# Nanobody mutations at the surface of a sulfur carrier protein

A phenylalanine stood out near the C-terminus of the target, the molybdopterin synthase sulfur carrier subunit from Nocardioides. The site around it included leucines, prolines, a tryptophan and several charged residues.

Target sequence: MNETEVIRVRYWAAARSAAGVAEETVAVPGPVSLTALREELLARHPDGRLGDVVKVCSVLVGDRPVSSGDPAEVVVRPGETVEFLPPFAGG

Starting nanobody (VHH): EVQLVESGGGLVQPGRSLTLSCAASGFTILDALMGWYRQAPGKQRELVAAITLEEPMYADSVKGRFTISRDNAKNSIYLQMNSLRPEDTALYYCAALRRDGGLVMYWGQGTQVTVSS

Modelled complex:
């Protein structure tokens, strides 16, 4: 039996302040959508601050930026890391 | 064309220091989220440090030991790596996250850092 596989989540800048931690893990039985992952993260942080911040974050899955497509179609797999980075100039 | 050129890697003993440099051309670093990634053998490339106009950010594994900085006049970023450990051994990449039609990541060639007795 494999150990429970996890997605690592890292929070940077305002997202770190809003989450109150720099990093957390989400145990998942298999691939999940970015939307589902965000809902789980928001449920863990019910005071609402994280929800407002992640709406404007730049997001990486591994070393790949998530473009402006539908987040429900972005798949995150066990073993991957999701980074919530601050928005930046130019967009 | 966008170019990122790293330098400063090498072989060092544990506890020593190195400074990595990354010179950017083809864009201004003020328009990008600049950062350093590393990839150890058999592992995925991971974000180590990043810097914007606002402030630097670090992975927990390097906080307190590594310092990212930038020199806008030279269009360059640096990574000061102190108290190096064998687990810091990796190929270190300069990276620029830019909005260029869409969100795009640009990479340098990488510079090897080896921490060993």

Every structure and binding effect described here was computed, not measured. Numbering runs sequentially along each chain rather than by an antibody scheme, and all mutations were in the binder.

At the start, binder Leu33, Leu97 and Leu103 gathered around target Phe88, while binder Leu47 and Met57 lay against target Trp12. Binder Arg45 formed a salt bridge with target Asp63.

## Trial 1

With Leu97→Met and Arg99→Ser swapped in, the binder ended up weaker than the starting design in the prediction. In CDR3, Leu97 had nestled against target Leu60, Pro65 and Phe88, and Arg99 against target Gly91. The variant had no reliable pose, and the effects of the two mutations could not be separated.

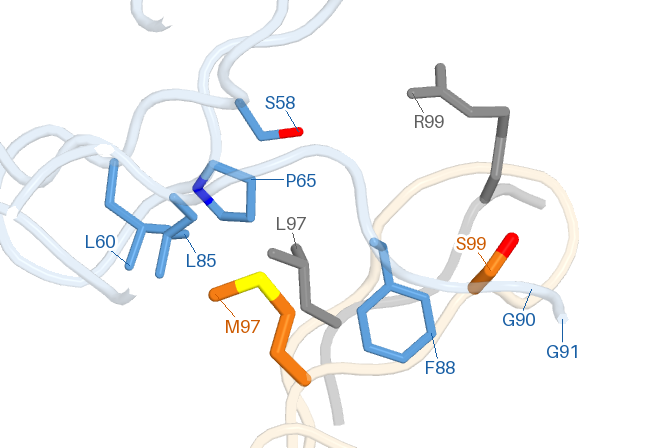
Leu97→Met and Arg99→Ser, with old side chains in gray, new ones in orange and target residues, including Leu60, Phe88 and Gly91, in blue. Here and below, any dashes link polar atoms that lie close in one sampled model; only those that persist from model to model count as bonds in the text.

## Trial 2

The binder with Leu103→Ile roughly matched the running best in predicted binding. This CDR3 residue kept target Phe88 but lost target Pro65, suggesting some tolerance for a differently branched hydrophobic side chain. The mutation was not kept.

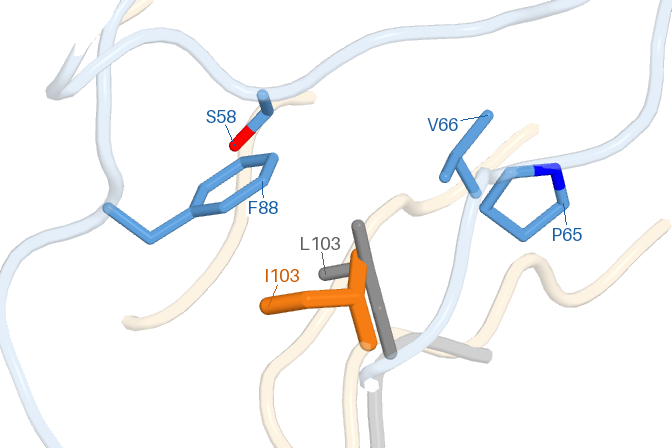
Leu103→Ile beside target Ser58, Pro65 and Phe88.

## Trial 3

Carrying Leu30→Ile and Leu97→Tyr, the binder was predicted to be weaker than the running best. Leu30 in CDR1 had made no lasting contact, whereas Leu97 had sat among target Leu60, Pro65 and Phe88. Tyrosine may have been too bulky there, though no dependable pose emerged to show it.

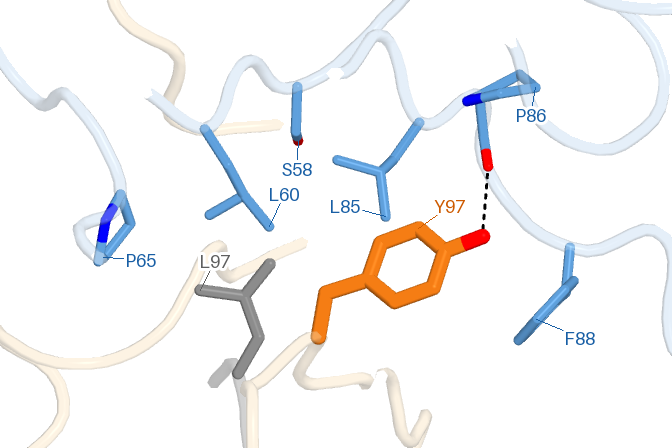
Leu97→Tyr among target Leu60, Pro65 and Phe88.

## Trial 4

Swapping in Pro56→Leu gave a stronger predicted binder, which became the running best. Neither residue at this CDR2 position touched the target consistently, so the contacts did not explain the gain. Removing proline's backbone constraint may have let the loop settle differently.

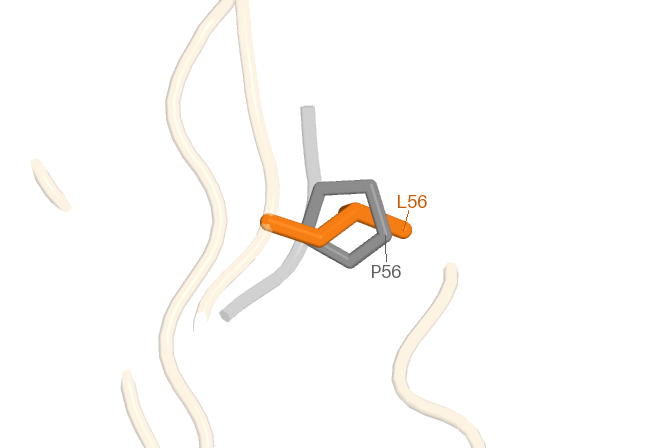
Pro56→Leu, with the old binder laid onto the new pose and no target residue near enough to draw.

## Trial 5

The binder with Asp31→Ser and Glu55→Met was predicted to outbind the running best, and both mutations were kept. In CDR1, position 31 only brushed the target's tail before and after. In CDR2, Glu55 had contacted target Trp12 and Ala13, hydrogen-bonded to the latter's backbone and formed a salt bridge with target Arg16. Met55 rested on target Pro86 instead, and binder Leu47 regained a backbone hydrogen bond to target Arg10. Both mutations removed a negative charge, and either could have helped.

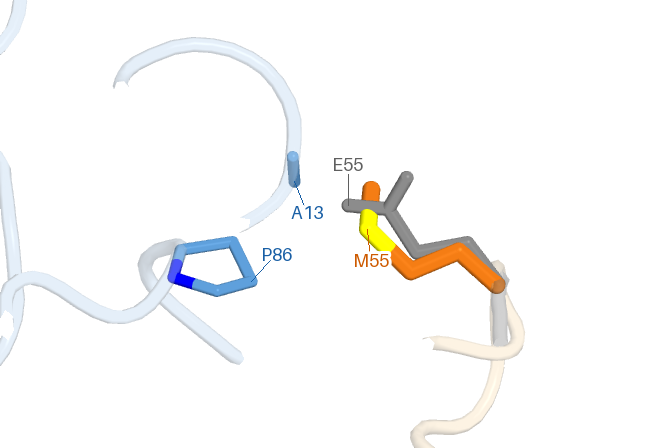
Glu55→Met near target Ala13 and Pro86, with the old binder laid onto the new pose.

## Trial 6

Carrying Leu30→Thr and Met55→Gln, the binder was computed to be stronger than the running best and replaced it. Thr30 grazed target Ala89, where leucine had made no steady contact. Gln55 stayed against target Pro86, suggesting that a polar side chain of similar length could serve there. Neither mutation could be credited alone.

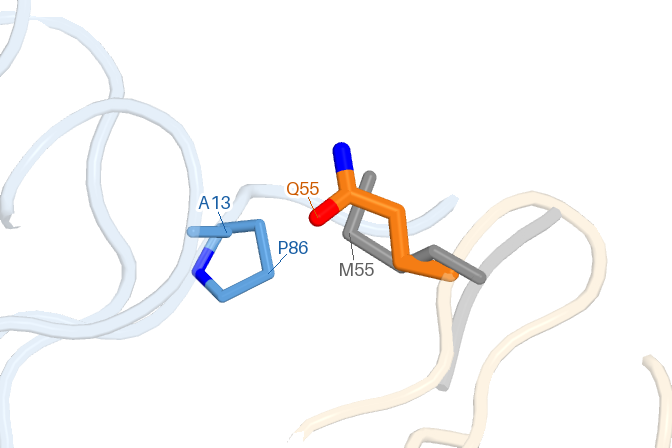
Met55→Gln beside target Ala13 and Pro86.

## Trial 7

With Gln55→Lys and Arg98→Val swapped in, predicted binding ended up far weaker. Gln55 had leaned on target Pro86, and Arg98 in CDR3 had skimmed target Phe88. The variant could not be placed confidently, leaving it unclear whether adding one positive charge or removing the other mattered.

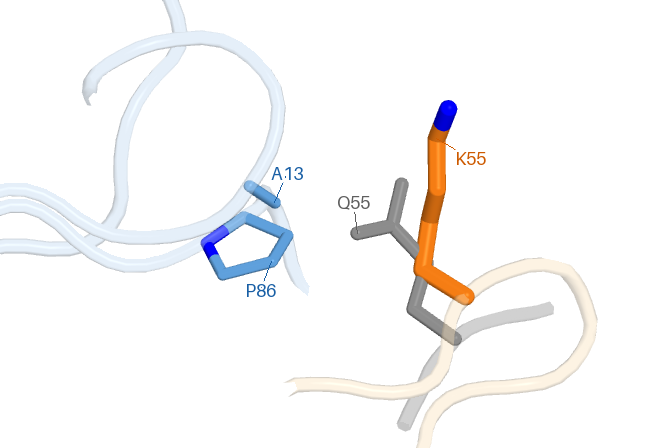
Gln55→Lys beside target Ala13 and Pro86.

## Trial 8

The binder with Ala59→Lys and Arg99→Asp was predicted to underperform the running best by a wide margin. In CDR2, Lys59 still brushed target Arg10 but no longer Trp12, while Asp99 lost arginine's light touch on target Phe88. The pose shifted, breaking hydrogen bonds from binder Gln44 and Leu47 to target Gly79 and Arg10, respectively. Placing lysine near an arginine may have introduced repulsion.

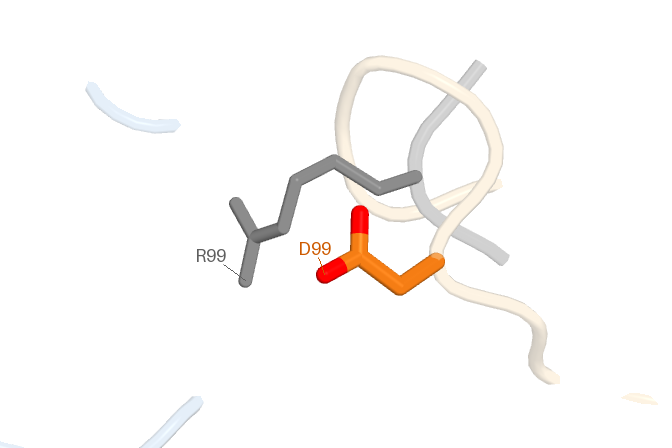
Arg99→Asp, with no target residue near enough to draw.

## Trial 9

Carrying Thr52→Asp and Val104→Thr, the binder was expected to be much weaker than the running best. Thr52 in CDR2 had lightly touched target Phe88, as had Val104 in CDR3 with target Pro65. Greater polarity beside these nonpolar rings may have been costly, but there was no trustworthy pose to inspect.

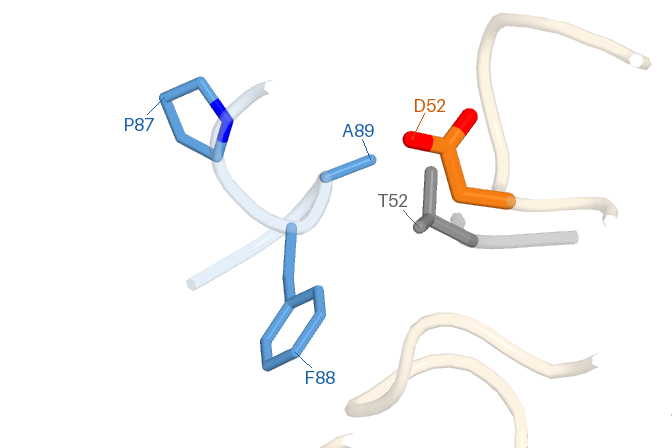
Thr52→Asp near target Pro87, Phe88 and Ala89.

## Trial 10

Swapping in Ser31→Asp left a weaker predicted binder. Serine had grazed target Phe88 through Gly91, and aspartate did likewise except at Gly91. This lone reversion suggested that serine had contributed in trial 5, perhaps because a negative charge was unwelcome near the target's C-terminus.

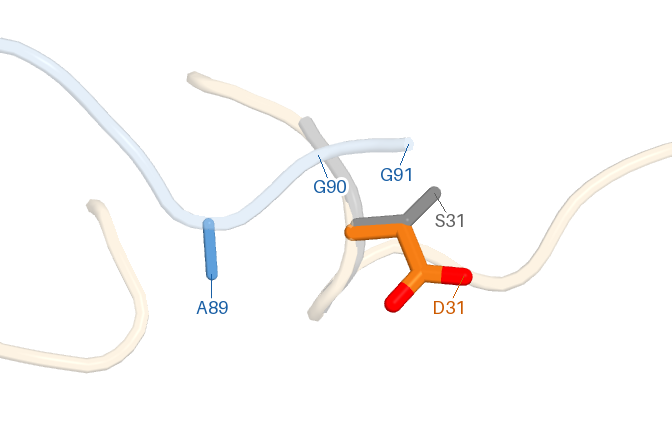
Ser31→Asp beside target Ala89, Gly90 and Gly91.

## Trial 11

The binder with Met57→Leu and Arg98→Met fell far short of the running best in predicted binding. In CDR2, Leu57 retained target Trp12, Ala13 and Pro86, and position 98 still skimmed target Phe88. Binder Leu47 lost its backbone hydrogen bond to target Arg10, but contacts at the mutated positions did not explain the drop.

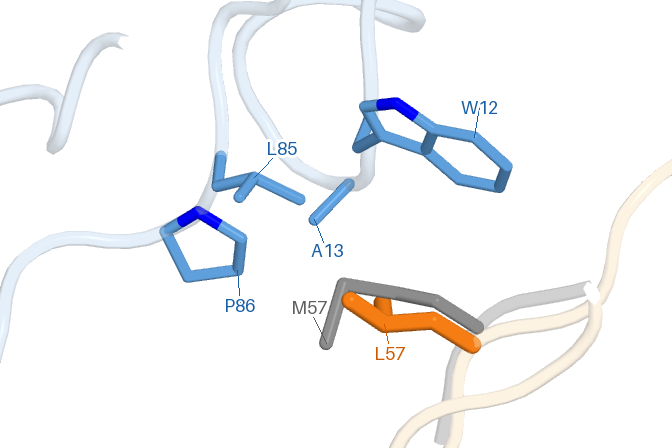
Met57→Leu against target Trp12, Ala13 and Pro86.

## Trial 12

Carrying Leu33→Val and Met57→Gln, the binder was modelled as far weaker than the running best. Leu33 in CDR1 had covered target Leu85 and Phe88, and Met57 had spanned target Trp12, Ala13 and Pro86. No reliable pose remained. Shortening one side chain and making the other polar plausibly eroded the hydrophobic fit.

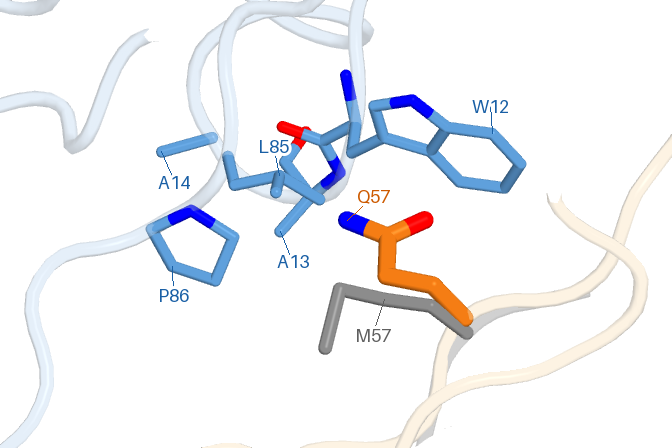
Met57→Gln near target Trp12, Ala13 and Pro86, with the variant laid onto the earlier pose.

## Trial 13

With Tyr58→Val and Leu97→Ile swapped in, the binder ended up much weaker in the prediction. Position 58 in CDR2 lost faint contacts with target Trp12 and Arg16. Ile97 lost target Pro65 and only grazed target Leu60 and Phe88, suggesting that branching next to the backbone fitted less well than leucine's shape.

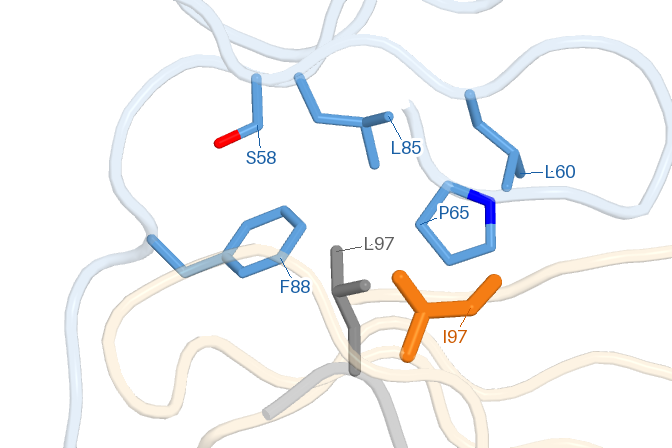
Leu97→Ile among target Leu60, Pro65 and Phe88.

## Trial 14

The binder with Arg98→Leu and Val104→Lys was computed to underperform the running best greatly. These positions lost their light touches on target Phe88 and Pro65, respectively. Binder Gln55 also left target Pro86, and the hydrogen bonds from binder Gln44 and Leu47 disappeared. The mutated residues may have mattered by supporting CDR3's shape.

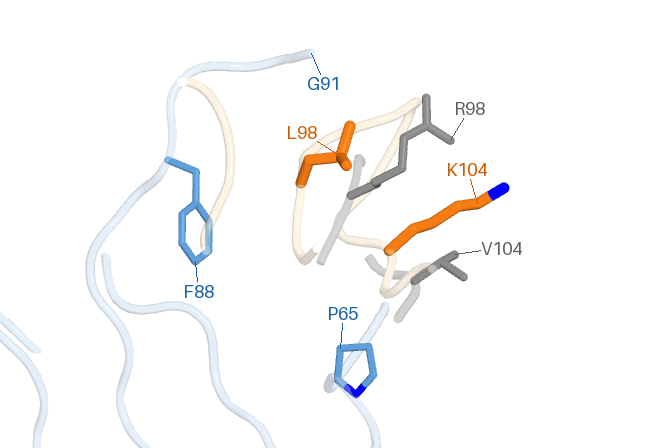
Arg98→Leu and Val104→Lys near target Pro65, Phe88 and Gly91.

## Trial 15

Carrying Thr30→Ser and Gln55→Met, the binder was predicted to be far weaker than the running best. Ser30 lost the slight contact with target Ala89, and Met55 traded target Pro86 for Trp12, Ala13 and Arg16. Binder Leu33 and Ala50 gained target Trp12, but binder Gln44 and Leu47 lost their hydrogen bonds. Since Met55 had been part of the gain in trial 5, its effect probably depended on the surrounding sequence and pose.

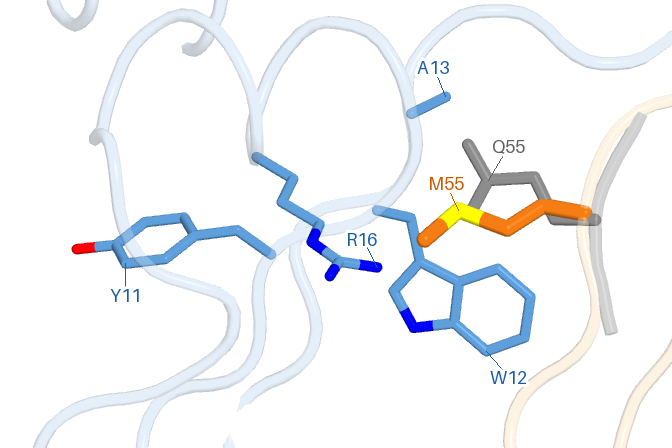
Gln55→Met near target Trp12, Ala13 and Arg16, with the old binder laid onto the new pose.

## Trial 16

Swapping in Leu97→Val produced a much weaker predicted binder. Valine lost target Pro65 and merely brushed target Leu60, Leu85 and Phe88. The pose shifted, bringing binder Leu33, Ala50 and Thr52 onto target Trp12 and breaking the hydrogen bonds from binder Gln44 and Leu47. This trial isolated position 97, where valine was apparently too short.

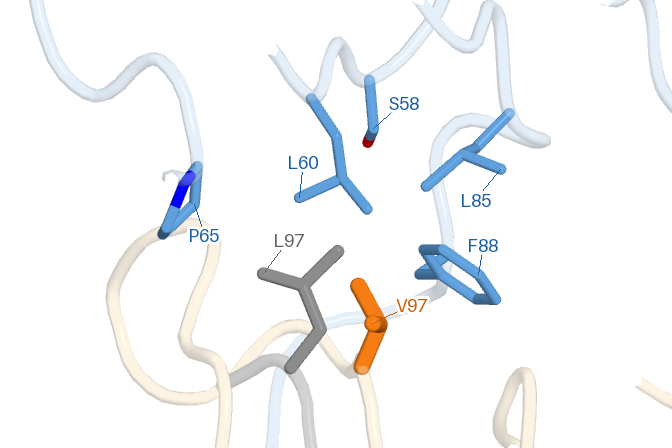
Leu97→Val among target Leu60, Pro65, Leu85 and Phe88.

## Trial 17

The binder with Ser31→Thr was predicted to roughly match the running best. Threonine settled against target Gly90, where serine had only skimmed the tail. Either small neutral residue seemed acceptable, and serine stayed.

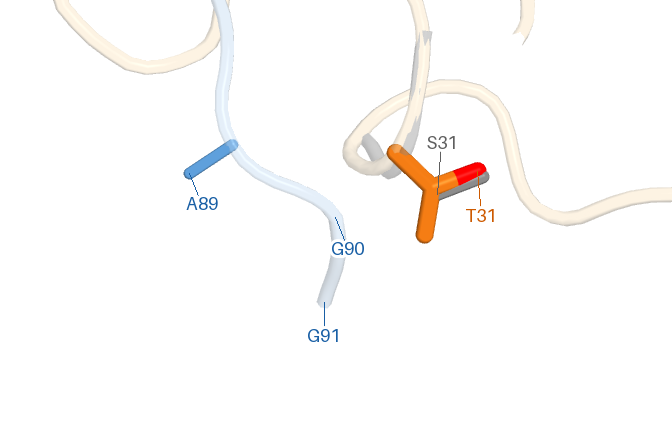
Ser31→Thr beside target Ala89, Gly90 and Gly91.

## Trial 18

Carrying Ala59→Gly and Leu97→Met, the binder was expected to be far weaker than the running best. Gly59 still grazed target Trp12 but no longer Arg10. Met97 kept target Leu60, Pro65 and Phe88, and binder Thr52 moved closer against that phenylalanine. The contacts offered little explanation, though both mutations added flexibility that may have been costly.

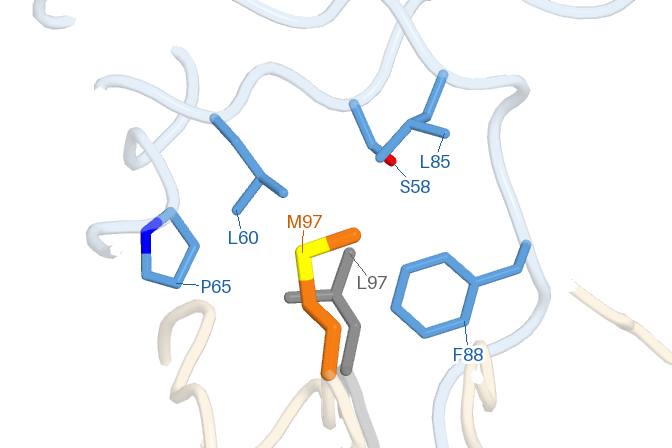
Leu97→Met among target Leu60, Pro65 and Phe88.

## Trial 19

With Leu103→Gly swapped in, computed binding ended up far weaker. Leu103 had lain across target Ser58, Pro65 and Phe88, and without its side chain no convincing pose emerged. Given the earlier tolerance of isoleucine, this position appeared to need hydrophobic bulk more than an exact shape.

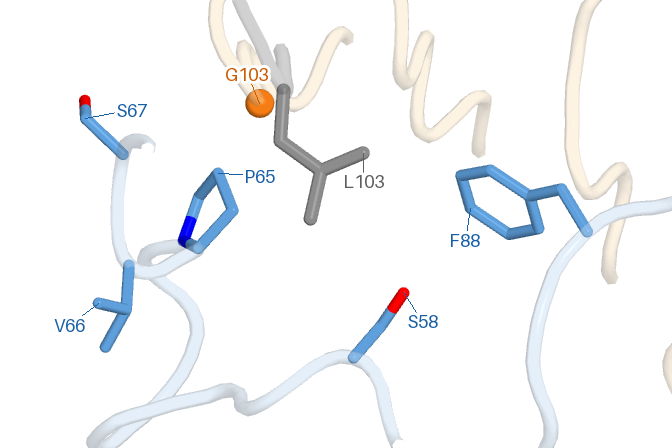
Leu103→Gly beside target Ser58, Pro65 and Phe88.

## The final design

The overall best came from trial 6: EVQLVESGGGLVQPGRSLTLSCAASGFTITSALMGWYRQAPGKQRELVAAITLEQLMYADSVKGRFTISRDNAKNSIYLQMNSLRPEDTALYYCAALRRDGGLVMYWGQGTQVTVSS

It carried Leu30→Thr, Asp31→Ser, Glu55→Gln and Pro56→Leu. It was predicted to bind far better than the starting design, with a confidently modelled interface.

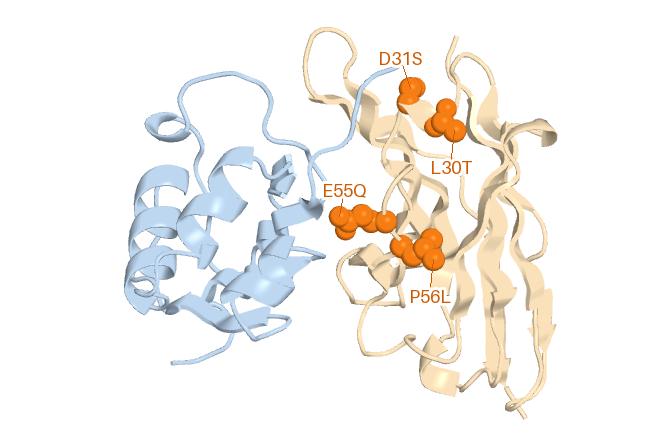
The final complex, with the target pale blue, the binder pale orange and side chains that differ from the start as orange spheres.

## What the target wanted

The predictions favored hydrophobic cover over target Leu60, Pro65 and Phe88. That meant leucine at binder position 97 and leucine or isoleucine at 103, with binder Leu33 and Met105 alongside. Over target Trp12 and Pro86, the best design kept binder Met57, although that residue and Leu33 were only ever changed in paired mutations.

At the binder's rim, the predictions favored a small neutral residue at 31, leucine over proline at 56, and Thr30 together with Gln55. In the framework, which was never mutated, Arg45 and Asp60 formed salt bridges with target Asp63 and Arg16, while Gln44 and Leu47 hydrogen-bonded to target Gly79 and Arg10.

The clearest things to avoid were shrinking binder residue 97 or 103 and placing aspartate at 31. Pairs that introduced a charge at lightly touching positions or replaced binder Arg98 also fared poorly. New contacts with target Trp12 did not rescue predicted binding in variants that lost the framework hydrogen bonds.